Fitting an antibody to Stage V sporulation protein S

A protein surface that mixes charged side chains with exposed nonpolar ones poses a double problem. A binder has to cover the nonpolar atoms while giving each polar group it buries a partner to replace the lost water. The helices and loops of our target, bacterial Stage V sporulation protein S, present such a surface to an antibody Fv. All structures and binding outcomes here are computed predictions, and none has been measured.

The target sequence: MEAMKLKVAAASNPKSVAGSIASNTREDKQVEIVVMGPQAVNQAMKAIAIAREYLKGDNVDIVCRPEFMHLELEGEQKSAMKIVIIPDSRAQ

The starting Fv: VH: EVQLVQSGAEVKKPGESLKISCKGSGYTFKTYPIGWVRQMPGKGLEWMGIIYLKNSKTRYSPSFQGQVTISADKSITTAYLQWSSLKASDTAMYYCARLQEKPEQPYAHWGQGTLVTVSS VL: DIVMTQTPLSSPVTLGQPASISCRSSQSLSSNNGVTLLYWLQQRPGQPPRLLIYEVSNRLSGVPDRFSGSGAGTDFTLKISRVEAEDVGVYYCMQESDGVITFGGGTKVEIK

Residues are numbered sequentially along each chain, without an antibody scheme. At the start, the heavy-chain loops meet target Arg26, Asp28, Tyr54, Asp58 and Asn59, while the light-chain loops follow the target helix from Ala49 to Gly57 and reach Lys15. Each step is compared with the baseline, the best design so far.

Step 1, heavy-chain p.Tyr32Trp, ranks far lower. The tyrosine, in CDR-H1, rests against target Arg26, whereas the tryptophan variant cannot be placed reliably on the target. The larger indole ring may not fit beside the arginine.

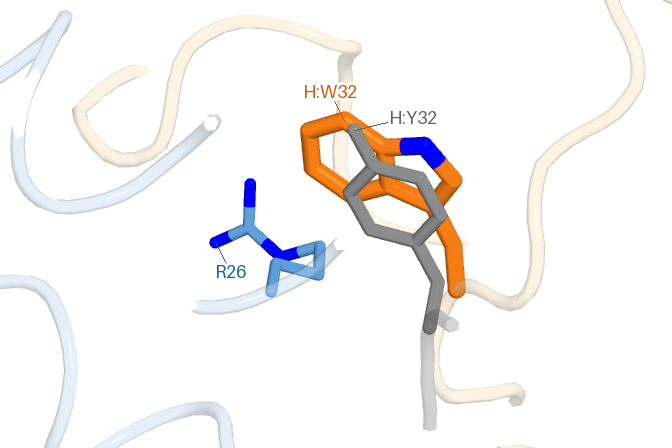
Heavy-chain p.Tyr32Trp beside target Arg26, with the old side chain gray, the new one orange and target residues blue. Dashes in these pictures mark polar contacts in a single prediction; only those that persist from model to model count as bonds in the text.

Step 2 combines heavy-chain p.Tyr52Phe + light-chain p.Asn33Asp, and is expected to be a much weaker binder. Tyr52 in CDR-H2 lies against target Asp58 and Asn59, and Asn33 in CDR-L1 hydrogen-bonds to the backbone of target Ala49. The variant has no dependable pose. Aspartate lacks the amide's hydrogen-bond donor and phenylalanine lacks the hydroxyl, so either could be responsible.

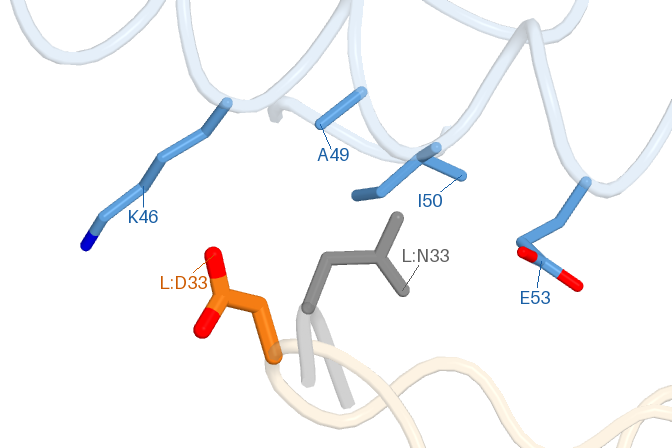
Light-chain p.Asn33Asp with target Lys46, Ala49, Ile50 and Glu53.

In step 3, light-chain p.Glu55Arg ranks far below the baseline. This CDR-L2 glutamate forms a salt bridge with target Lys15 and hydrogen-bonds to target Tyr54. With arginine, the binding arrangement is uncertain, plausibly because a positive charge now faces the lysine.

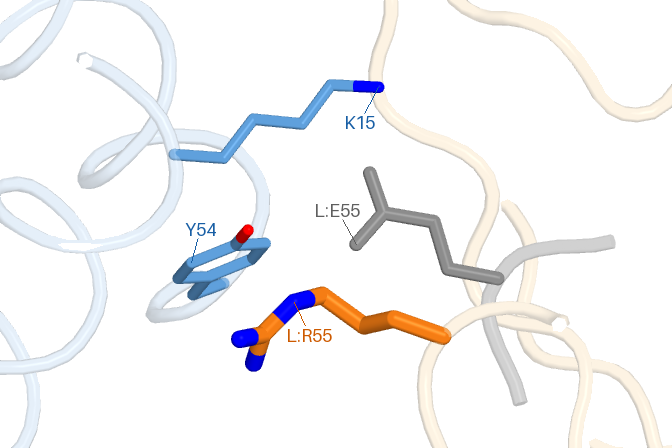
Light-chain p.Glu55Arg with target Lys15 and Tyr54.

Step 4, heavy-chain p.Tyr52Met, ranks lower. A flexible side chain replaces the flat ring that covers target Asp58 and Asn59. That shape may matter, although no trustworthy pose shows what methionine does instead.

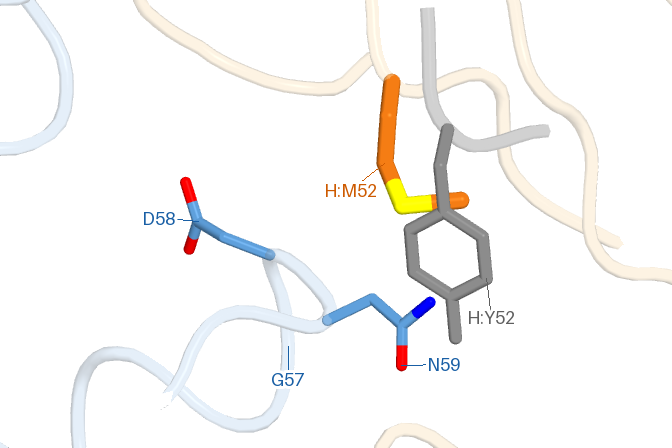
Heavy-chain p.Tyr52Met with target Gly57, Asp58 and Asn59.

Step 5, heavy-chain p.Thr31His, is expected to be a stronger binder. Threonine in CDR-H1 touches only target Arg26. Histidine keeps that contact, extends to target Glu27 and hydrogen-bonds to target Asp28. Its longer reach and ring NH probably suit this acidic patch. His31 joins the baseline.

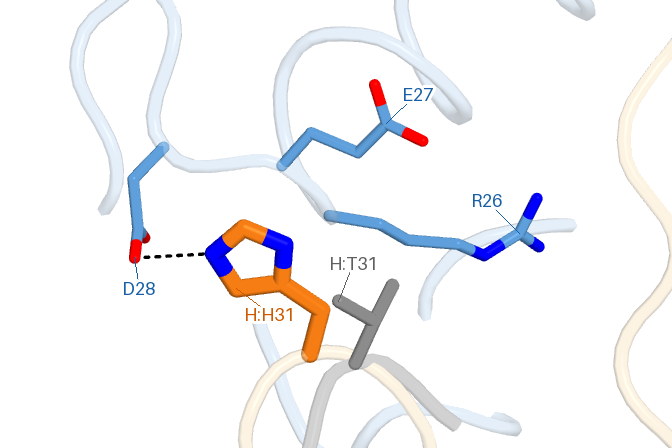
Heavy-chain p.Thr31His with target Arg26, Glu27 and Asp28.

With light-chain p.Glu55Trp, step 6 ranks far lower. Tryptophan cannot replace the salt bridge to target Lys15, and no reliable complex emerges. Since both a positive and a neutral replacement do badly, the carboxylate probably matters, though both are also bulkier than glutamate.

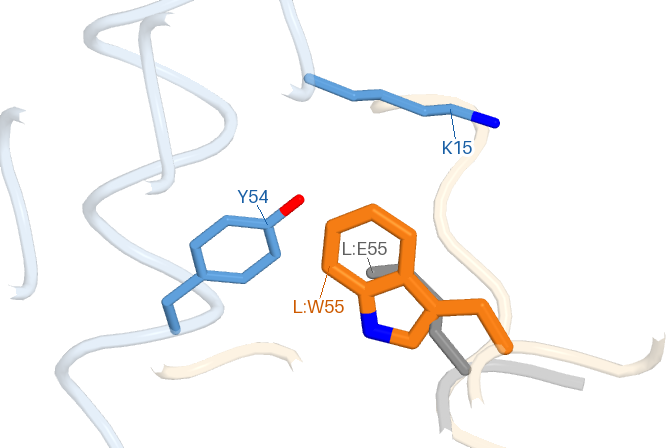
Light-chain p.Glu55Trp with target Lys15 and Tyr54.

Step 7, heavy-chain p.Lys30Tyr + p.Glu104Pro, ranks higher. At position 30 in CDR-H1, a salt bridge to target Asp28 becomes a hydrogen bond. In CDR-H3, Glu104 only grazes target Ser23, and proline makes no consistent contact. Heavy-chain His31 also loses touch with target Arg26, so the contacts do not explain the gain. Proline may stiffen the loop, or removing a charge may help, but neither substitution is tested alone. Both are carried forward.

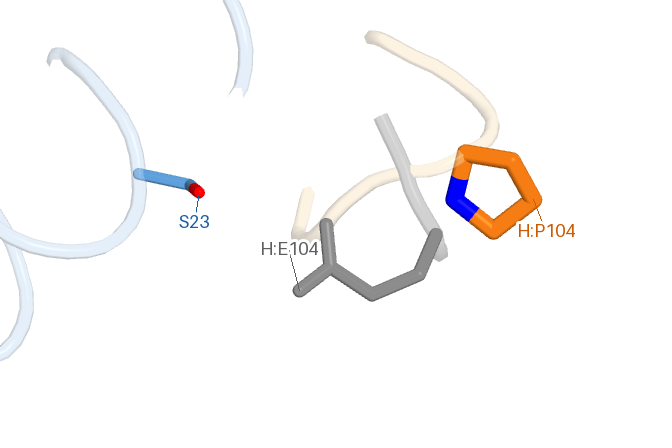
Heavy-chain p.Glu104Pro with target Ser23.

Step 8 pairs heavy-chain p.Lys57Leu + light-chain p.Ser31Arg, and is expected to be a far weaker binder. Position 57 in CDR-H2 trades a marginal contact with target Gln92 for one with Asn59. Arginine in CDR-L1 keeps serine's contact with target Glu53 and adds a salt bridge. However, hydrogen bonds disappear between heavy-chain Tyr30 and target Asp28, and between the heavy-chain Glu101 backbone and target Arg26. A local gain may thus come at the cost of the fit elsewhere.

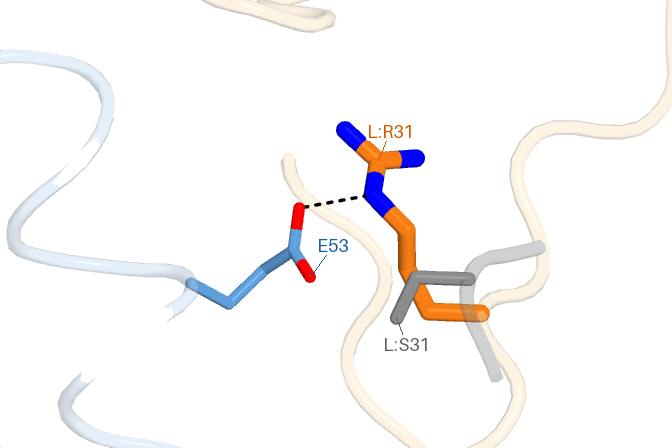
Light-chain p.Ser31Arg with target Glu53.

In step 9, light-chain p.Glu96Asp ranks lower. The CDR-L3 glutamate hydrogen-bonds to the backbone of target Gly57, which aspartate, a methylene shorter, scarcely reaches. The salt bridge from light-chain Asp98 to target Lys56 goes too. Charge is unchanged, so length is the likely cause.

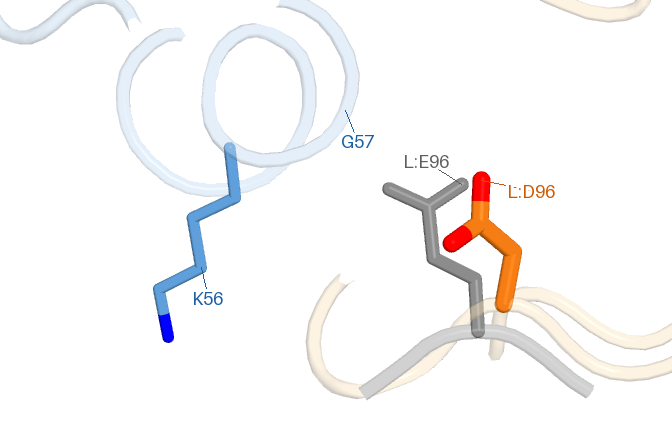
Light-chain p.Glu96Asp with target Lys56 and Gly57.

Heavy-chain p.Gln100Gly, step 10, is expected to be a stronger binder. The CDR-H3 glutamine merely brushes target Arg26, Gly57 and Asp58, while glycine hydrogen-bonds to Arg26 through its backbone, replacing the bond from heavy-chain Glu101. Heavy-chain Leu99 now meets target Arg26, and heavy-chain Pro103 meets target Ala22. Removing the side chain seems to let the loop settle closer. Light-chain Ser31 loses its packing against target Glu53, and light-chain Asn33 its hydrogen bond to target Ala49, yet this design becomes the baseline.

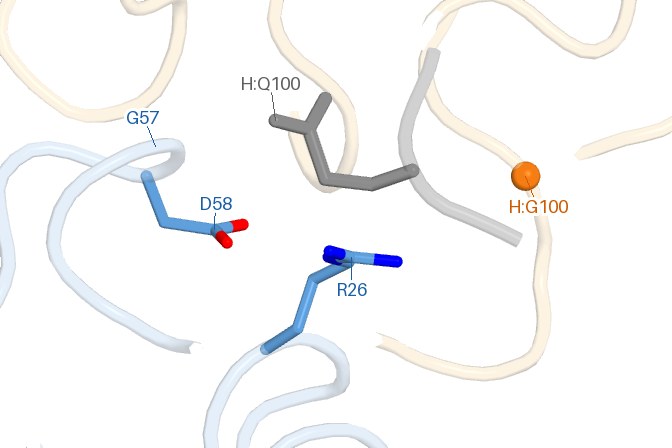
Heavy-chain p.Gln100Gly with target Arg26, Gly57 and Asp58.

Step 11, heavy-chain p.Leu99Phe + light-chain p.Gly34Tyr, ranks about level. Phenylalanine in CDR-H3 keeps leucine's contact with target Arg26 and adds Gly57, and heavy-chain Pro33 gains target Asp58. In CDR-L1, glycine hardly meets target Lys15, while tyrosine lies against target Ile50. Light-chain Asn33, however, loses its packing with target Ala49 and its hydrogen bond to target Glu53. Gains and losses may cancel, and the baseline stays.

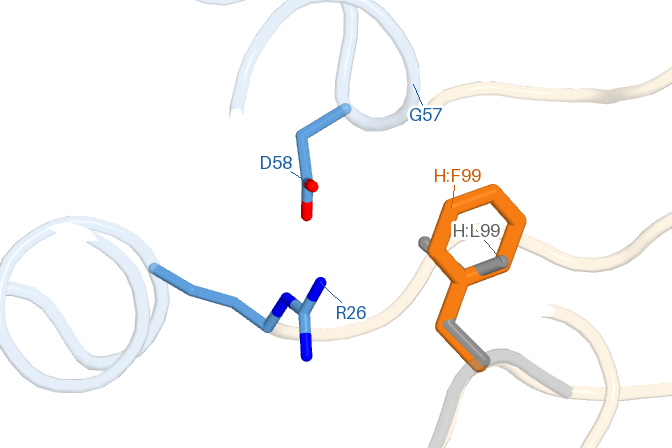
Heavy-chain p.Leu99Phe with target Arg26, Gly57 and Asp58.

Step 12, heavy-chain p.Pro104Gln + light-chain p.Ser31Glu, is expected to be a weaker binder. In the current baseline Pro104 rests against target Tyr54. Glutamine does the same, and heavy-chain Pro103 gains target Gly19. Serine's faint contact with target Glu53 vanishes with glutamate, and light-chain Asn33 stops packing there too. Repulsion between the carboxylates or a looser CDR-H3 could account for the result.

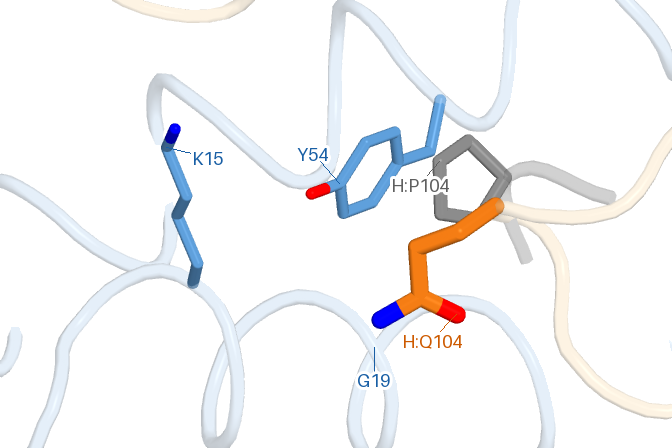
Heavy-chain p.Pro104Gln with target Lys15, Gly19 and Tyr54.

In step 13, heavy-chain p.Tyr52Leu ranks lower. Leucine touches target Asp58 and Asn59 just as tyrosine does, so the contacts offer no explanation. Together with methionine, it suggests that a nonpolar chain cannot stand in for the phenol ring.

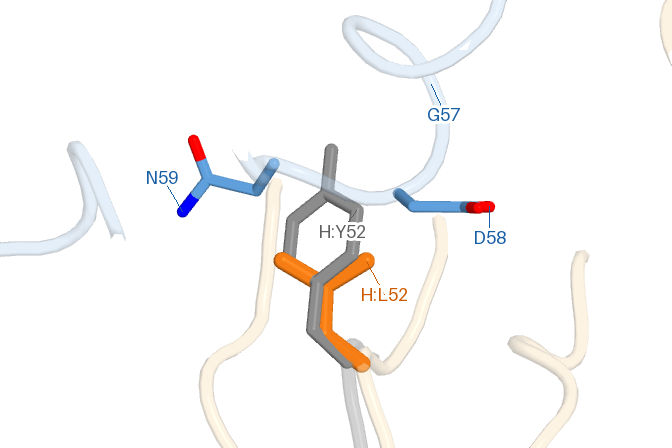
Heavy-chain p.Tyr52Leu with target Gly57, Asp58 and Asn59.

Step 14, heavy-chain p.Tyr30Lys + p.Pro104Met, ranks below the baseline. Tyrosine's hydrogen bond to target Asp28 gives way to a glancing contact, with no return of the earlier salt bridge. Methionine loses proline's contact with target Tyr54, and heavy-chain Leu99 leaves target Arg26. This supports the tyrosine and proline pair without separating their contributions.

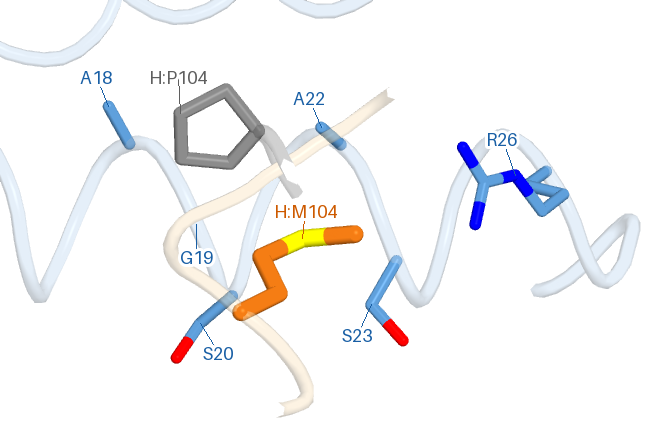
Heavy-chain p.Pro104Met near target Gly19, Ala22, Ser23 and Arg26, with the old binder laid onto the new pose.

Step 15, heavy-chain p.Leu99Phe + light-chain p.Asn33Ile, is expected to bind about as well as the baseline. Phenylalanine extends from target Arg26 to Gly57 and Asp58. Isoleucine keeps asparagine's packing with target Ala49 and Glu53 and adds Ile50, but gives up the hydrogen bond to Glu53. Again, broader packing brings no net benefit, and neither substitution is kept.

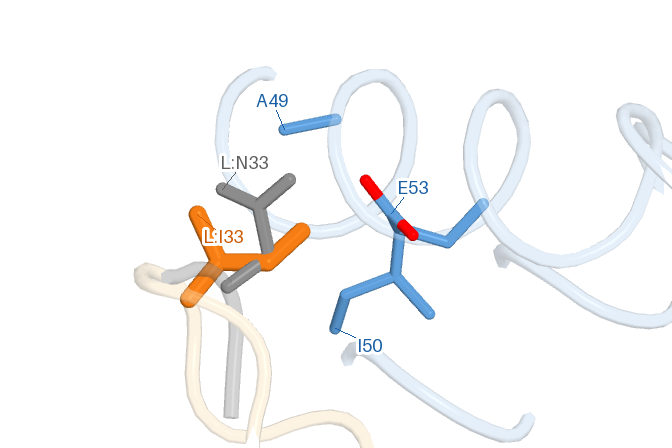
Light-chain p.Asn33Ile with target Ala49, Ile50 and Glu53.

The best design is that of step 10, carrying heavy-chain p.Lys30Tyr + p.Thr31His + p.Gln100Gly + p.Glu104Pro. It ranks far higher than the start, and its interface is predicted with moderate confidence.

Its sequence: VH: EVQLVQSGAEVKKPGESLKISCKGSGYTFYHYPIGWVRQMPGKGLEWMGIIYLKNSKTRYSPSFQGQVTISADKSITTAYLQWSSLKASDTAMYYCARLGEKPPQPYAHWGQGTLVTVSS VL: DIVMTQTPLSSPVTLGQPASISCRSSQSLSSNNGVTLLYWLQQRPGQPPRLLIYEVSNRLSGVPDRFSGSGAGTDFTLKISRVEAEDVGVYYCMQESDGVITFGGGTKVEIK

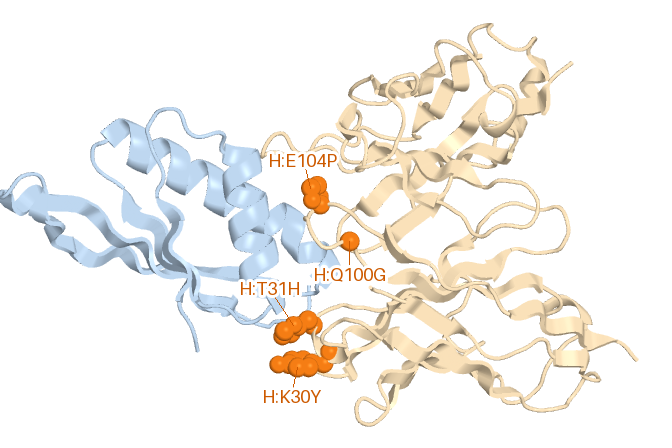
The final complex, with the target pale blue, the binder pale orange and side chains that differ from the start as orange spheres.

What does this target want from a binder? Around target Arg26, Glu27 and Asp28, the predictions favor hydrogen-bonding rings at heavy-chain Tyr30, His31 and Tyr32, with heavy-chain Lys54 supplying a positive partner for Asp28. In CDR-H3 they favor glycine at 100, whose backbone engages target Arg26, alongside Leu99 and the prolines at 103 and 104 that cover target Tyr54. The evidence for heavy-chain Tyr30 and Pro104 applies to them as a pair. Against target Asp58 and Asn59, tyrosine is the best residue tried at heavy-chain 52.

On the light-chain side, the predictions favor keeping Glu55 opposite target Lys15 and Tyr54, and Glu96 for its reach to target Gly57. Light-chain Val35 and Leu37 provide nonpolar cover around target Ile50 and Tyr54, and light-chain Asp98 pairs with target Lys56, though these positions are not varied. The predictions disfavor tryptophan at heavy-chain 32, methionine or leucine at heavy-chain 52, a bulky or positive residue at light-chain 55 and a shorter acid at light-chain 96. Either charge at light-chain 31 is suspect, although each is tried only in combination. An added contact is best judged by what happens to the rest of the predicted interface.